Sequence changes in a minibinder against a bacterial SRPBCC family protein

The target was a bacterial SRPBCC family protein.

Target sequence: MAQVVNTIQINGSLEAIFDLVTTTRFWPQWRPATTGVGGVTERPMLPGDKIRERAVIGGKTYEGNWTVVDHTRPARVVLLMESGRIKISYSFQVSGSTTEFKRELEFHPEDFGAADPAALEKFMHAQSEQALQKLKALVEAILQAETRLEIGD

Starting binder sequence: MTEEEKKQELIEIAKDIIREHSGEESAEFMGRKFQEFEIKELDSVIELLRNGIEKGTLGKLAI

Folding the sequences together gives this model.
Amino acid sequence: MAQVVNTIQINGSLEAIFDLVTTTRFWPQWRPATTGVGGVTERPMLPGDKIRERAVIGGKTYEGNWTVVDHTRPARVVLLMESGRIKISYSFQVSGSTTEFKRELEFHPEDFGAADPAALEKFMHAQSEQALQKLKALVEAILQAETRLEIGD
Amino acid sequence: MTEEEKKQELIEIAKDIIREHSGEESAEFMGRKFQEFEIKELDSVIELLRNGIEKGTLGKLAI
Repeated sequence: MAQVVNTIQINGSLEAIFDLVTTTRFWPQWRPATTGVGGVTERPMLPGDKIRERAVIGGKTYEGNWTVVDHTRPARVVLLMESGRIKISYSFQVSGSTTEFKRELEFHPEDFGAADPAALEKFMHAQSEQALQKLKALVEAILQAETRLEIGD
Repeated sequence: MTEEEKKQELIEIAKDIIREHSGEESAEFMGRKFQEFEIKELDSVIELLRNGIEKGTLGKLAI
């Protein structure tokens, strides 16, 4: 089993970021490989929710099924793949005037046929960094737009 | 071909695959990250991008 951990600072409240991250209709906008979602998509996750995810990797379409197996809003959510072999943990905590968002990915390199497990881990870490940067951009754009609507509408 | 020239060629191959499936922004981002990879690691990544995920169960590489 291998683990990849990434963190980023996001300008926004814990609750707003938690709710956006756990509302899967937004996943294709910040998760680079995700092309579609199903199951619970239109509201923040609750314990036991089922999420379907469609991804394109290497030109091929894949489907994954997630279950919410741990949930403490607004601090933490854990998703377990149906196989039991992939786990994603999202954690949120106050960091001065921002939120520190942490993503932990646990997986089994042998399931990917990886000749070099360390290279796979570096690759996964880099992809996760891109996702977190896109999430930050998405959250901050939404909050900026909400401020303008509250003032200028 | 120098080692640096070989590395840059491998990076461009990996970027081309990513560009096709994830777009130009992802290709450029990952290309910058690939500068931190060794040649052996880039070879493994290219193999992964072409067929490594196909050999595993679907959903084991959700981002």

All the structures and binding outcomes described here came from computation, and none was measured.

In the first mutant, p.Glu41Trp/p.Glu47Lys, much of the predicted affinity was lost relative to the starting binder. Glu41, on the binder's third helix, had lain against the target's Ala119 and Lys122 and formed a salt bridge with the lysine. Tryptophan kept the packing but could not pair with the charge. The pose shifted, and the backbone of binder Glu36 lost its hydrogen bond to Lys122. Stripping that lysine of partners probably hurt, although the charge reversal at binder position 47, outside the interface, may have contributed.

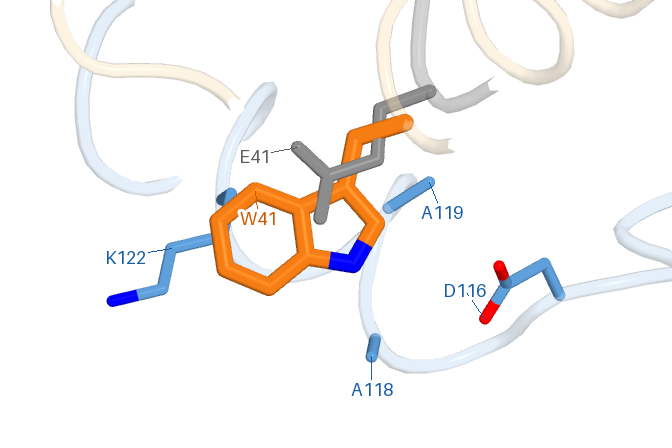
The p.Glu41Trp swap near target Asp116, Ala119 and Lys122, with the old side chain gray, the new one orange and target residues blue. In every panel, a dashed line is a polar contact in that particular model; the text follows the consensus of the predictions, so the two can differ.

With p.Ser26Arg, the binder was predicted to grip far more loosely than the working design, still the starting sequence. Ser26, on the second helix, had hydrogen-bonded to target Gln130. The arginine mutant could not be placed on the target with confidence, so I can only infer that a long, charged side chain was a poor fit where a small hydroxyl had served.

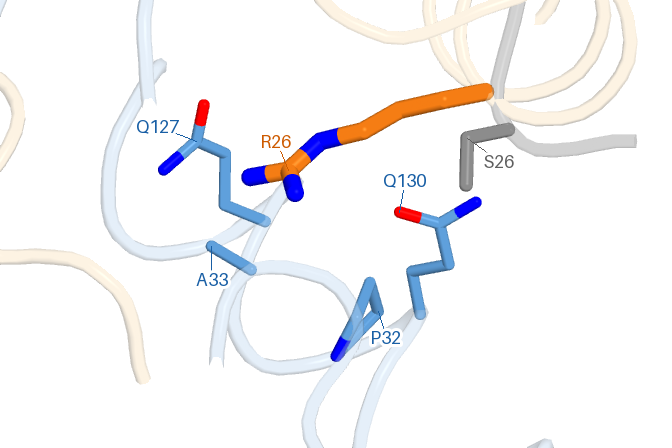
The p.Ser26Arg swap with target Pro32, Ala33, Gln127 and Gln130.

When p.Glu25Phe/p.Leu58Tyr was made, computed binding went down sharply. Binder Glu25 had only grazed target Gln130, while Leu58, on the fourth helix, had rested against target Tyr62. Both swaps brought in aromatic bulk, but without a reliable pose I could not say which was poorly tolerated.

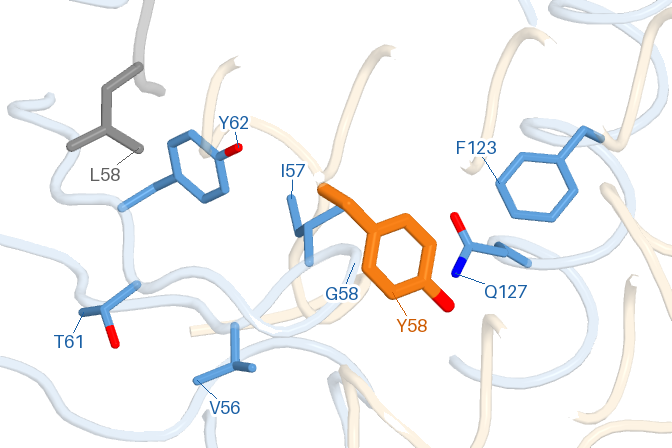
The p.Leu58Tyr swap, laid onto the earlier design's pose, with target Ile57, Tyr62 and Phe123.

Grafting p.Phe29Tyr onto the working design left its modelled grip about unchanged. The binder's second-helix ring still lay across target Glu129, Gln130 and Gln133, and its new hydroxyl hydrogen-bonded to Glu129. The pose shifted, adding contacts that included a salt bridge from binder Glu25 to target Lys134. Either ring apparently suited this polar stretch of helix, and phenylalanine stayed.

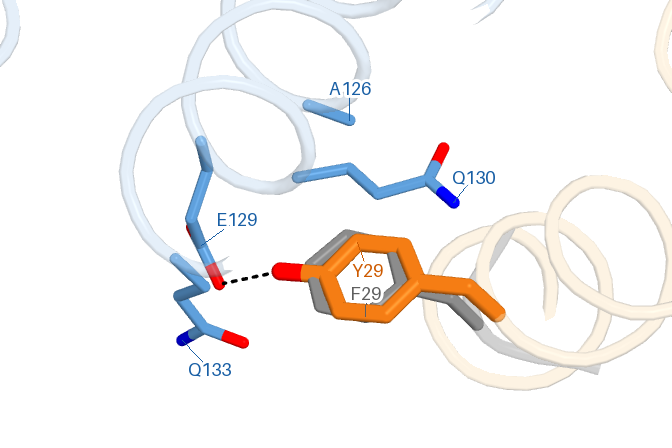
The p.Phe29Tyr swap with target Glu129, Gln130 and Gln133.

As a result of p.Glu47Gln/p.Glu54Leu, predicted affinity fell. Position 47 of the binder made no lasting contact with either side chain. Glu54, also on the third helix, had brushed target Lys60 and Tyr62, whereas leucine stayed clear, and binder Glu41 stopped packing against target Lys122. Removing negative charge near Lys60 may have mattered, but these small changes did not fully explain the decline.

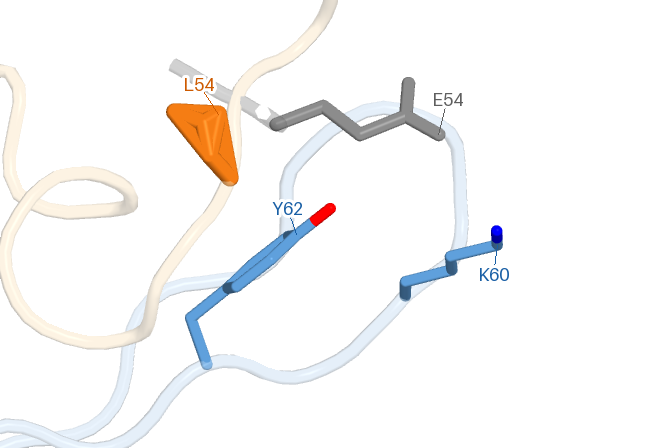
The p.Glu54Leu swap with target Lys60 and Tyr62.

Once p.Phe29Ile/p.Leu48Tyr was made, the expected grip was much looser. Binder Phe29 had covered target Glu129, Gln130 and Gln133, and third-helix Leu48 had met target Leu120 and Phe123. No trustworthy pose emerged. Isoleucine may have lacked the ring's broad face, or tyrosine may have been too large and polar for the hydrophobic patch.

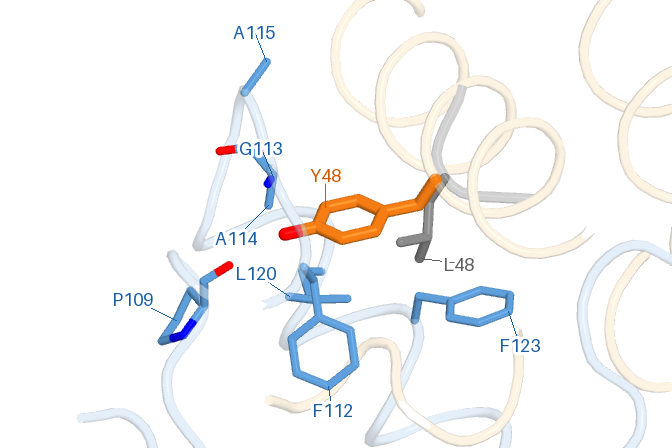
The p.Leu48Tyr swap, laid onto the earlier design's pose, with target Phe112, Leu120 and Phe123.

With p.Lys60Leu, predicted binding went up. The binder's Lys60, on the fourth helix, had scarcely reached target Met81. Leucine settled against target Ile86 and Phe112, and the pose shifted. Those hydrophobic side chains offer nothing to a positive charge, so burying a leucine among them was the likely benefit. This mutant became the working design.

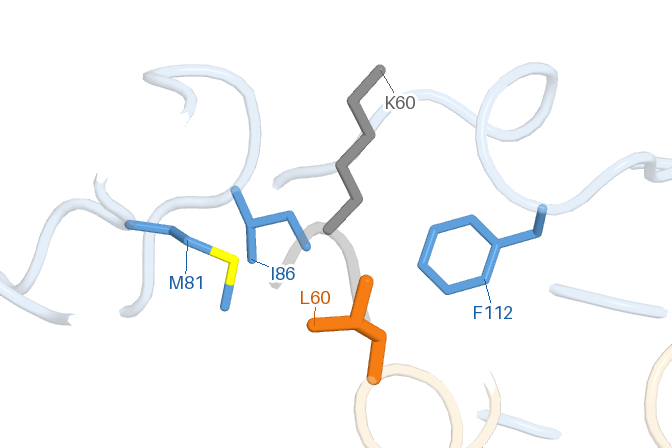
The p.Lys60Leu swap, with the old binder laid onto the new pose, beside target Met81, Ile86 and Phe112.

Adding p.His21Asn/p.Ala62Met improved the modelled grip. On the binder's first helix, asparagine lay against target Ile57 as histidine had. On the fourth, Ala62 had only skimmed target Ala33, while the longer methionine reached Ile57. Binder Glu25 also gained a salt bridge to target Lys134. Extra hydrophobic cover for Ile57 was a plausible cause, though neither swap was tested alone. Both were carried forward.

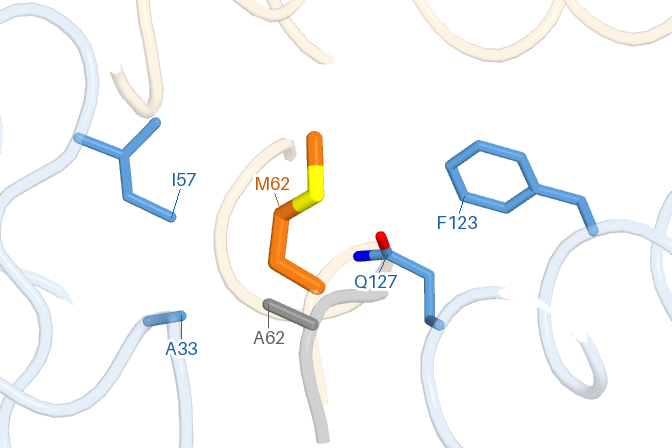
The p.Ala62Met swap with target Ala33, Ile57, Phe123 and Gln127.

Following p.Lys40Asp/p.Met62Pro, computed affinity dropped. Binder position 40, on the third helix, stayed away from the target with either charge. Proline at 62 gave up methionine's contact with target Ile57 and lay against target Trp66 instead. It may also have distorted the end of the helix, since it lacks a backbone amide hydrogen, but I could not rule out an effect of the aspartate.

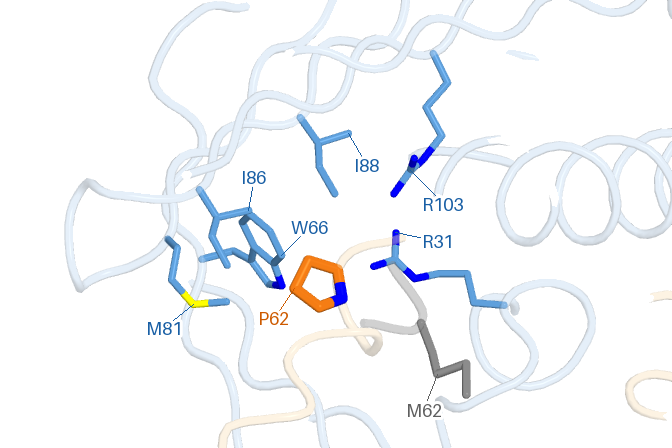
The p.Met62Pro swap, with the old binder laid onto the new pose, beside target Trp66, Met81, Ile86 and Arg103.

The binder carrying p.Ser44Leu/p.Leu61Met was predicted to hold on far more loosely than the working design. On its third helix, leucine packed against target Asp116 and Ala119, which Ser44 had hardly reached. On its fourth, Met61 turned to target Ile57, leaving Leu61's partner Phe112. The salt bridge from binder Glu25 to target Lys134 disappeared, as did Glu41's packing on target Lys122. A hydrophobic group beside an aspartate may have been costly, as may the rearrangement around position 61.

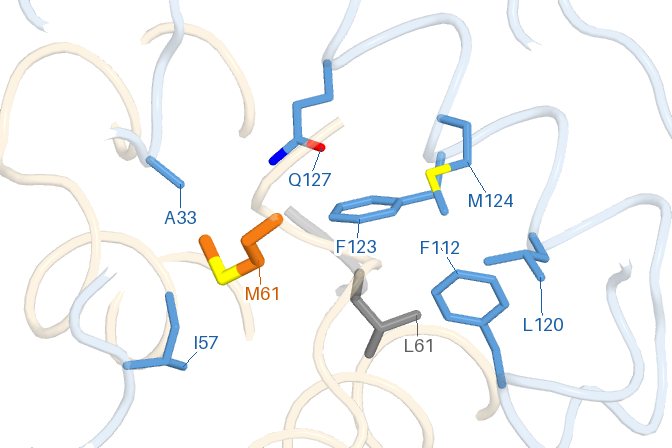
The p.Leu61Met swap with target Ile57, Phe112, Phe123 and Met124.

When p.Glu41Asn/p.Leu48His was introduced, modelled binding went down steeply. The binder's Asn41, shorter than glutamate, only grazed target Lys122, and the bond from binder Glu36 to that lysine was lost too. Binder Leu48 had sat among target Phe112, Ala114 and Leu120. Histidine kept the latter two but traded packing on Phe112 for a hydrogen bond to its backbone. Too little reach at 41 and too much polarity at 48 were both reasonable suspects.

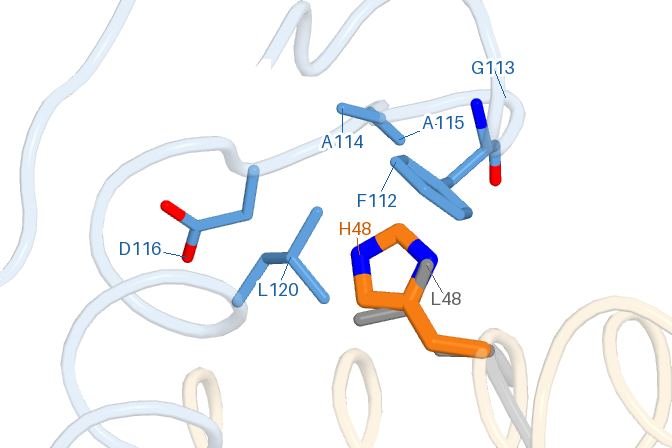
The p.Leu48His swap with target Phe112, Ala114 and Leu120.

Grafting p.Ser22Ile/p.Ser44Glu onto the working design tightened its predicted grip. Ser22, on the binder's first helix, had made no lasting contact, but isoleucine packed against target Ile57. The neighboring Asn21 moved from Ile57 to target Gly58, forming a hydrogen bond between backbones. Binder Glu44 reached beyond serine's range, lying along target Ala115, Asp116 and Ala119 and hydrogen-bonding to the backbone of the first two. The backbone of binder Leu61 also bonded to target Gln127. A carboxylate suits exposed loop amides and isoleucine suits a hydrophobic neighbor, so either could have helped. The working design took on both.

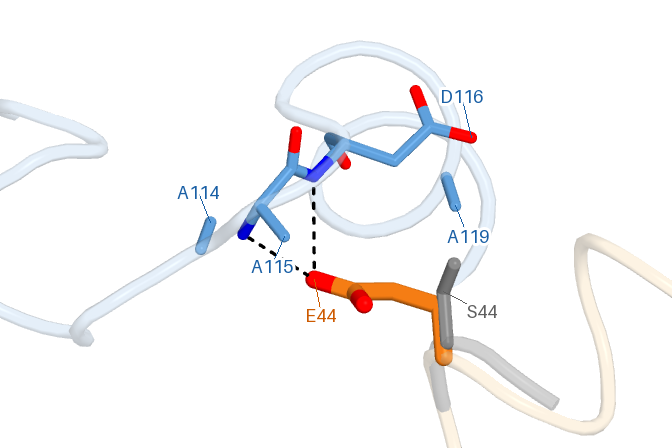
The p.Ser44Glu swap with target Ala114, Ala115, Asp116 and Ala119.

As a result of p.Glu41Gln, predicted affinity was neither gained nor lost. The binder's glutamine still lay against target Ala119 and replaced the salt bridge to Lys122 with a hydrogen bond. Set beside the tryptophan and asparagine mutants, this suggested that a polar group reaching the lysine mattered more than a full charge. Glutamate was retained.

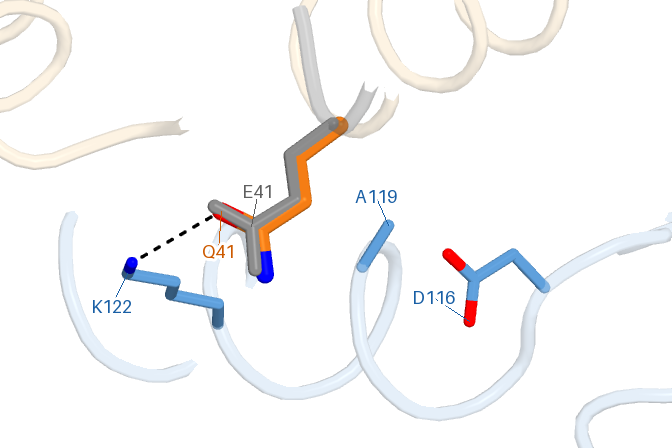
The p.Glu41Gln swap with target Asp116, Ala119 and Lys122.

Once p.Gly59Trp was made, the binder was expected to grip about as tightly as before. Its fourth-helix glycine had only brushed target Ile57 and Tyr62. Tryptophan spread across those residues and target Glu53, Ala55, Glu63, Gly64 and Met81, while binder Ile63 lost contact with target Ile86. That loss, or the cost of covering acidic groups, may have offset the added surface. The swap was not kept.

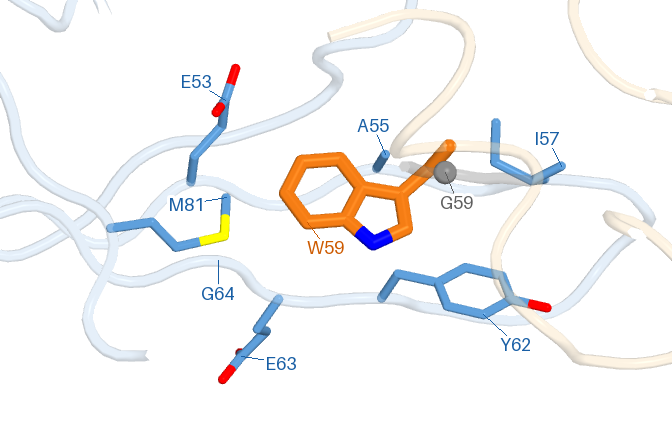
The p.Gly59Trp swap with target Glu53, Ile57, Tyr62, Glu63 and Met81.

With p.Leu58Gln, computed binding stayed put. Binder Leu58 had packed against target Ile57, whereas glutamine merely skimmed target Tyr62. Binder Asn21 moved back onto Ile57 and Ile22 picked up target Pro32, although Leu48 lost target Phe112. The first helix may have compensated for the missing leucine. The working design was unchanged.

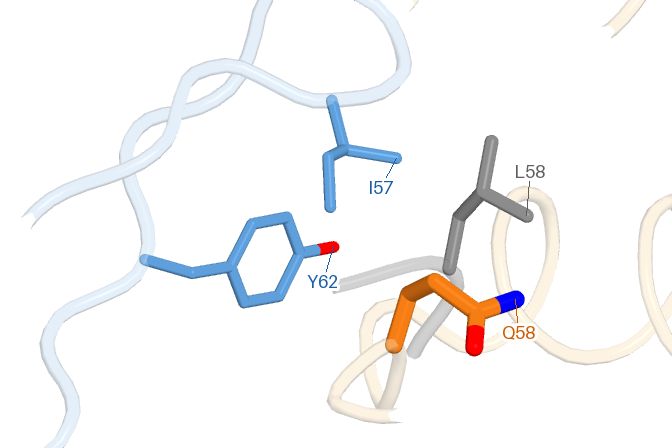
The p.Leu58Gln swap with target Ile57 and Tyr62.

Adding p.Asn21Tyr/p.Leu61Phe left the modelled grip much the same. Binder Tyr21 lay on target Ile57 and Gly58, without asparagine's backbone bond. Binder Phe61 exchanged leucine's packing on target Phe112, and its backbone bond to Gln127, for contact with Ile57 and Phe123. Leaving Phe112 was therefore not always costly at this position. New binder backbone bonds to target Lys60 and Tyr62 came with lost packing at binder positions 44, 48 and 62, seemingly an even trade. Neither swap was adopted.

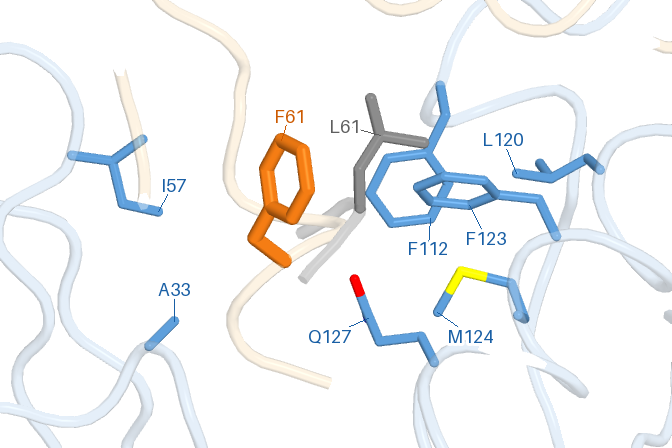
The p.Leu61Phe swap with target Ile57, Phe112, Phe123 and Gln127.

After p.Glu44Ser/p.Gly59Glu, predicted affinity held level. Restoring the binder's serine removed the hydrogen bonds to the target's Ala115 and Asp116 backbone. Binder Glu59 packed against target Tyr62 and Phe112, which glycine had not done, and the fourth helix rearranged its contacts, with Leu58 meeting target Tyr62 and Leu61 leaving Phe112. Either those changes made up for the loss, or Glu44 had contributed less than Ile22 all along. The working design stood.

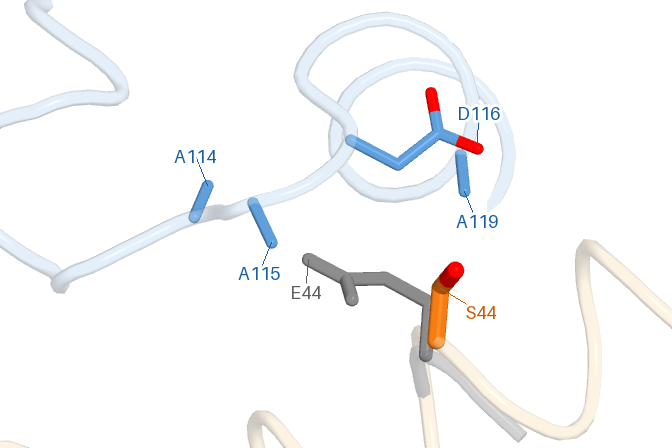
The p.Glu44Ser swap with target Ala114, Ala115, Asp116 and Ala119.

The best design overall carried p.His21Asn/p.Ser22Ile/p.Ser44Glu/p.Lys60Leu/p.Ala62Met. It was predicted to bind far better than the starting binder, with a confidently modelled interface.

Final binder sequence: MTEEEKKQELIEIAKDIIRENIGEESAEFMGRKFQEFEIKELDEVIELLRNGIEKGTLGLLMI

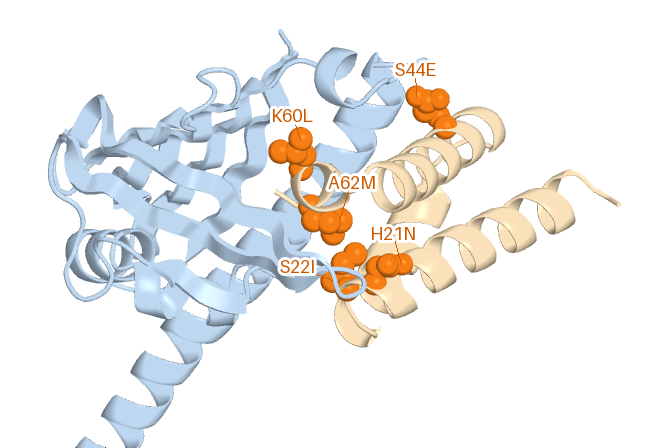
The whole final complex, with the target pale blue, the binder pale orange and side chains that differ from the start as orange spheres.

Against this target, the predictions favored a hydrophobic center with polar contacts around it. Binder Met30, Phe34, Phe37 and Val45 gathered on target Phe123, although they were never varied, and Leu48 covered target Phe112 and Leu120. The clearest gain came from leucine at binder position 60, facing Phe112. Hydrophobic side chains at 22 and 62, against target Ile57, each arrived in an improved pair, and binder Ile63 rested on target Trp66, Ile86 and Leu105.

Around the rim, the models favored a small serine at binder position 26 for target Gln130, an aromatic ring at 29, and glutamate or glutamine at 41 to reach target Lys122. Binder Glu25 and Lys33 paired with target Lys134 and Glu129. Position 44 accepted glutamate or serine, while 21, 58, 59 and 61 tolerated some variation without predicted gain.

The predictions argued most directly against arginine at binder position 26 and lysine at 60. On the weaker evidence of paired swaps, they also discouraged polar rings at 48, tryptophan or asparagine at 41, leucine at 44 and proline at 62. Added contact alone was not enough, and the gains were most consistent with side chains that matched the chemistry of the surface they covered.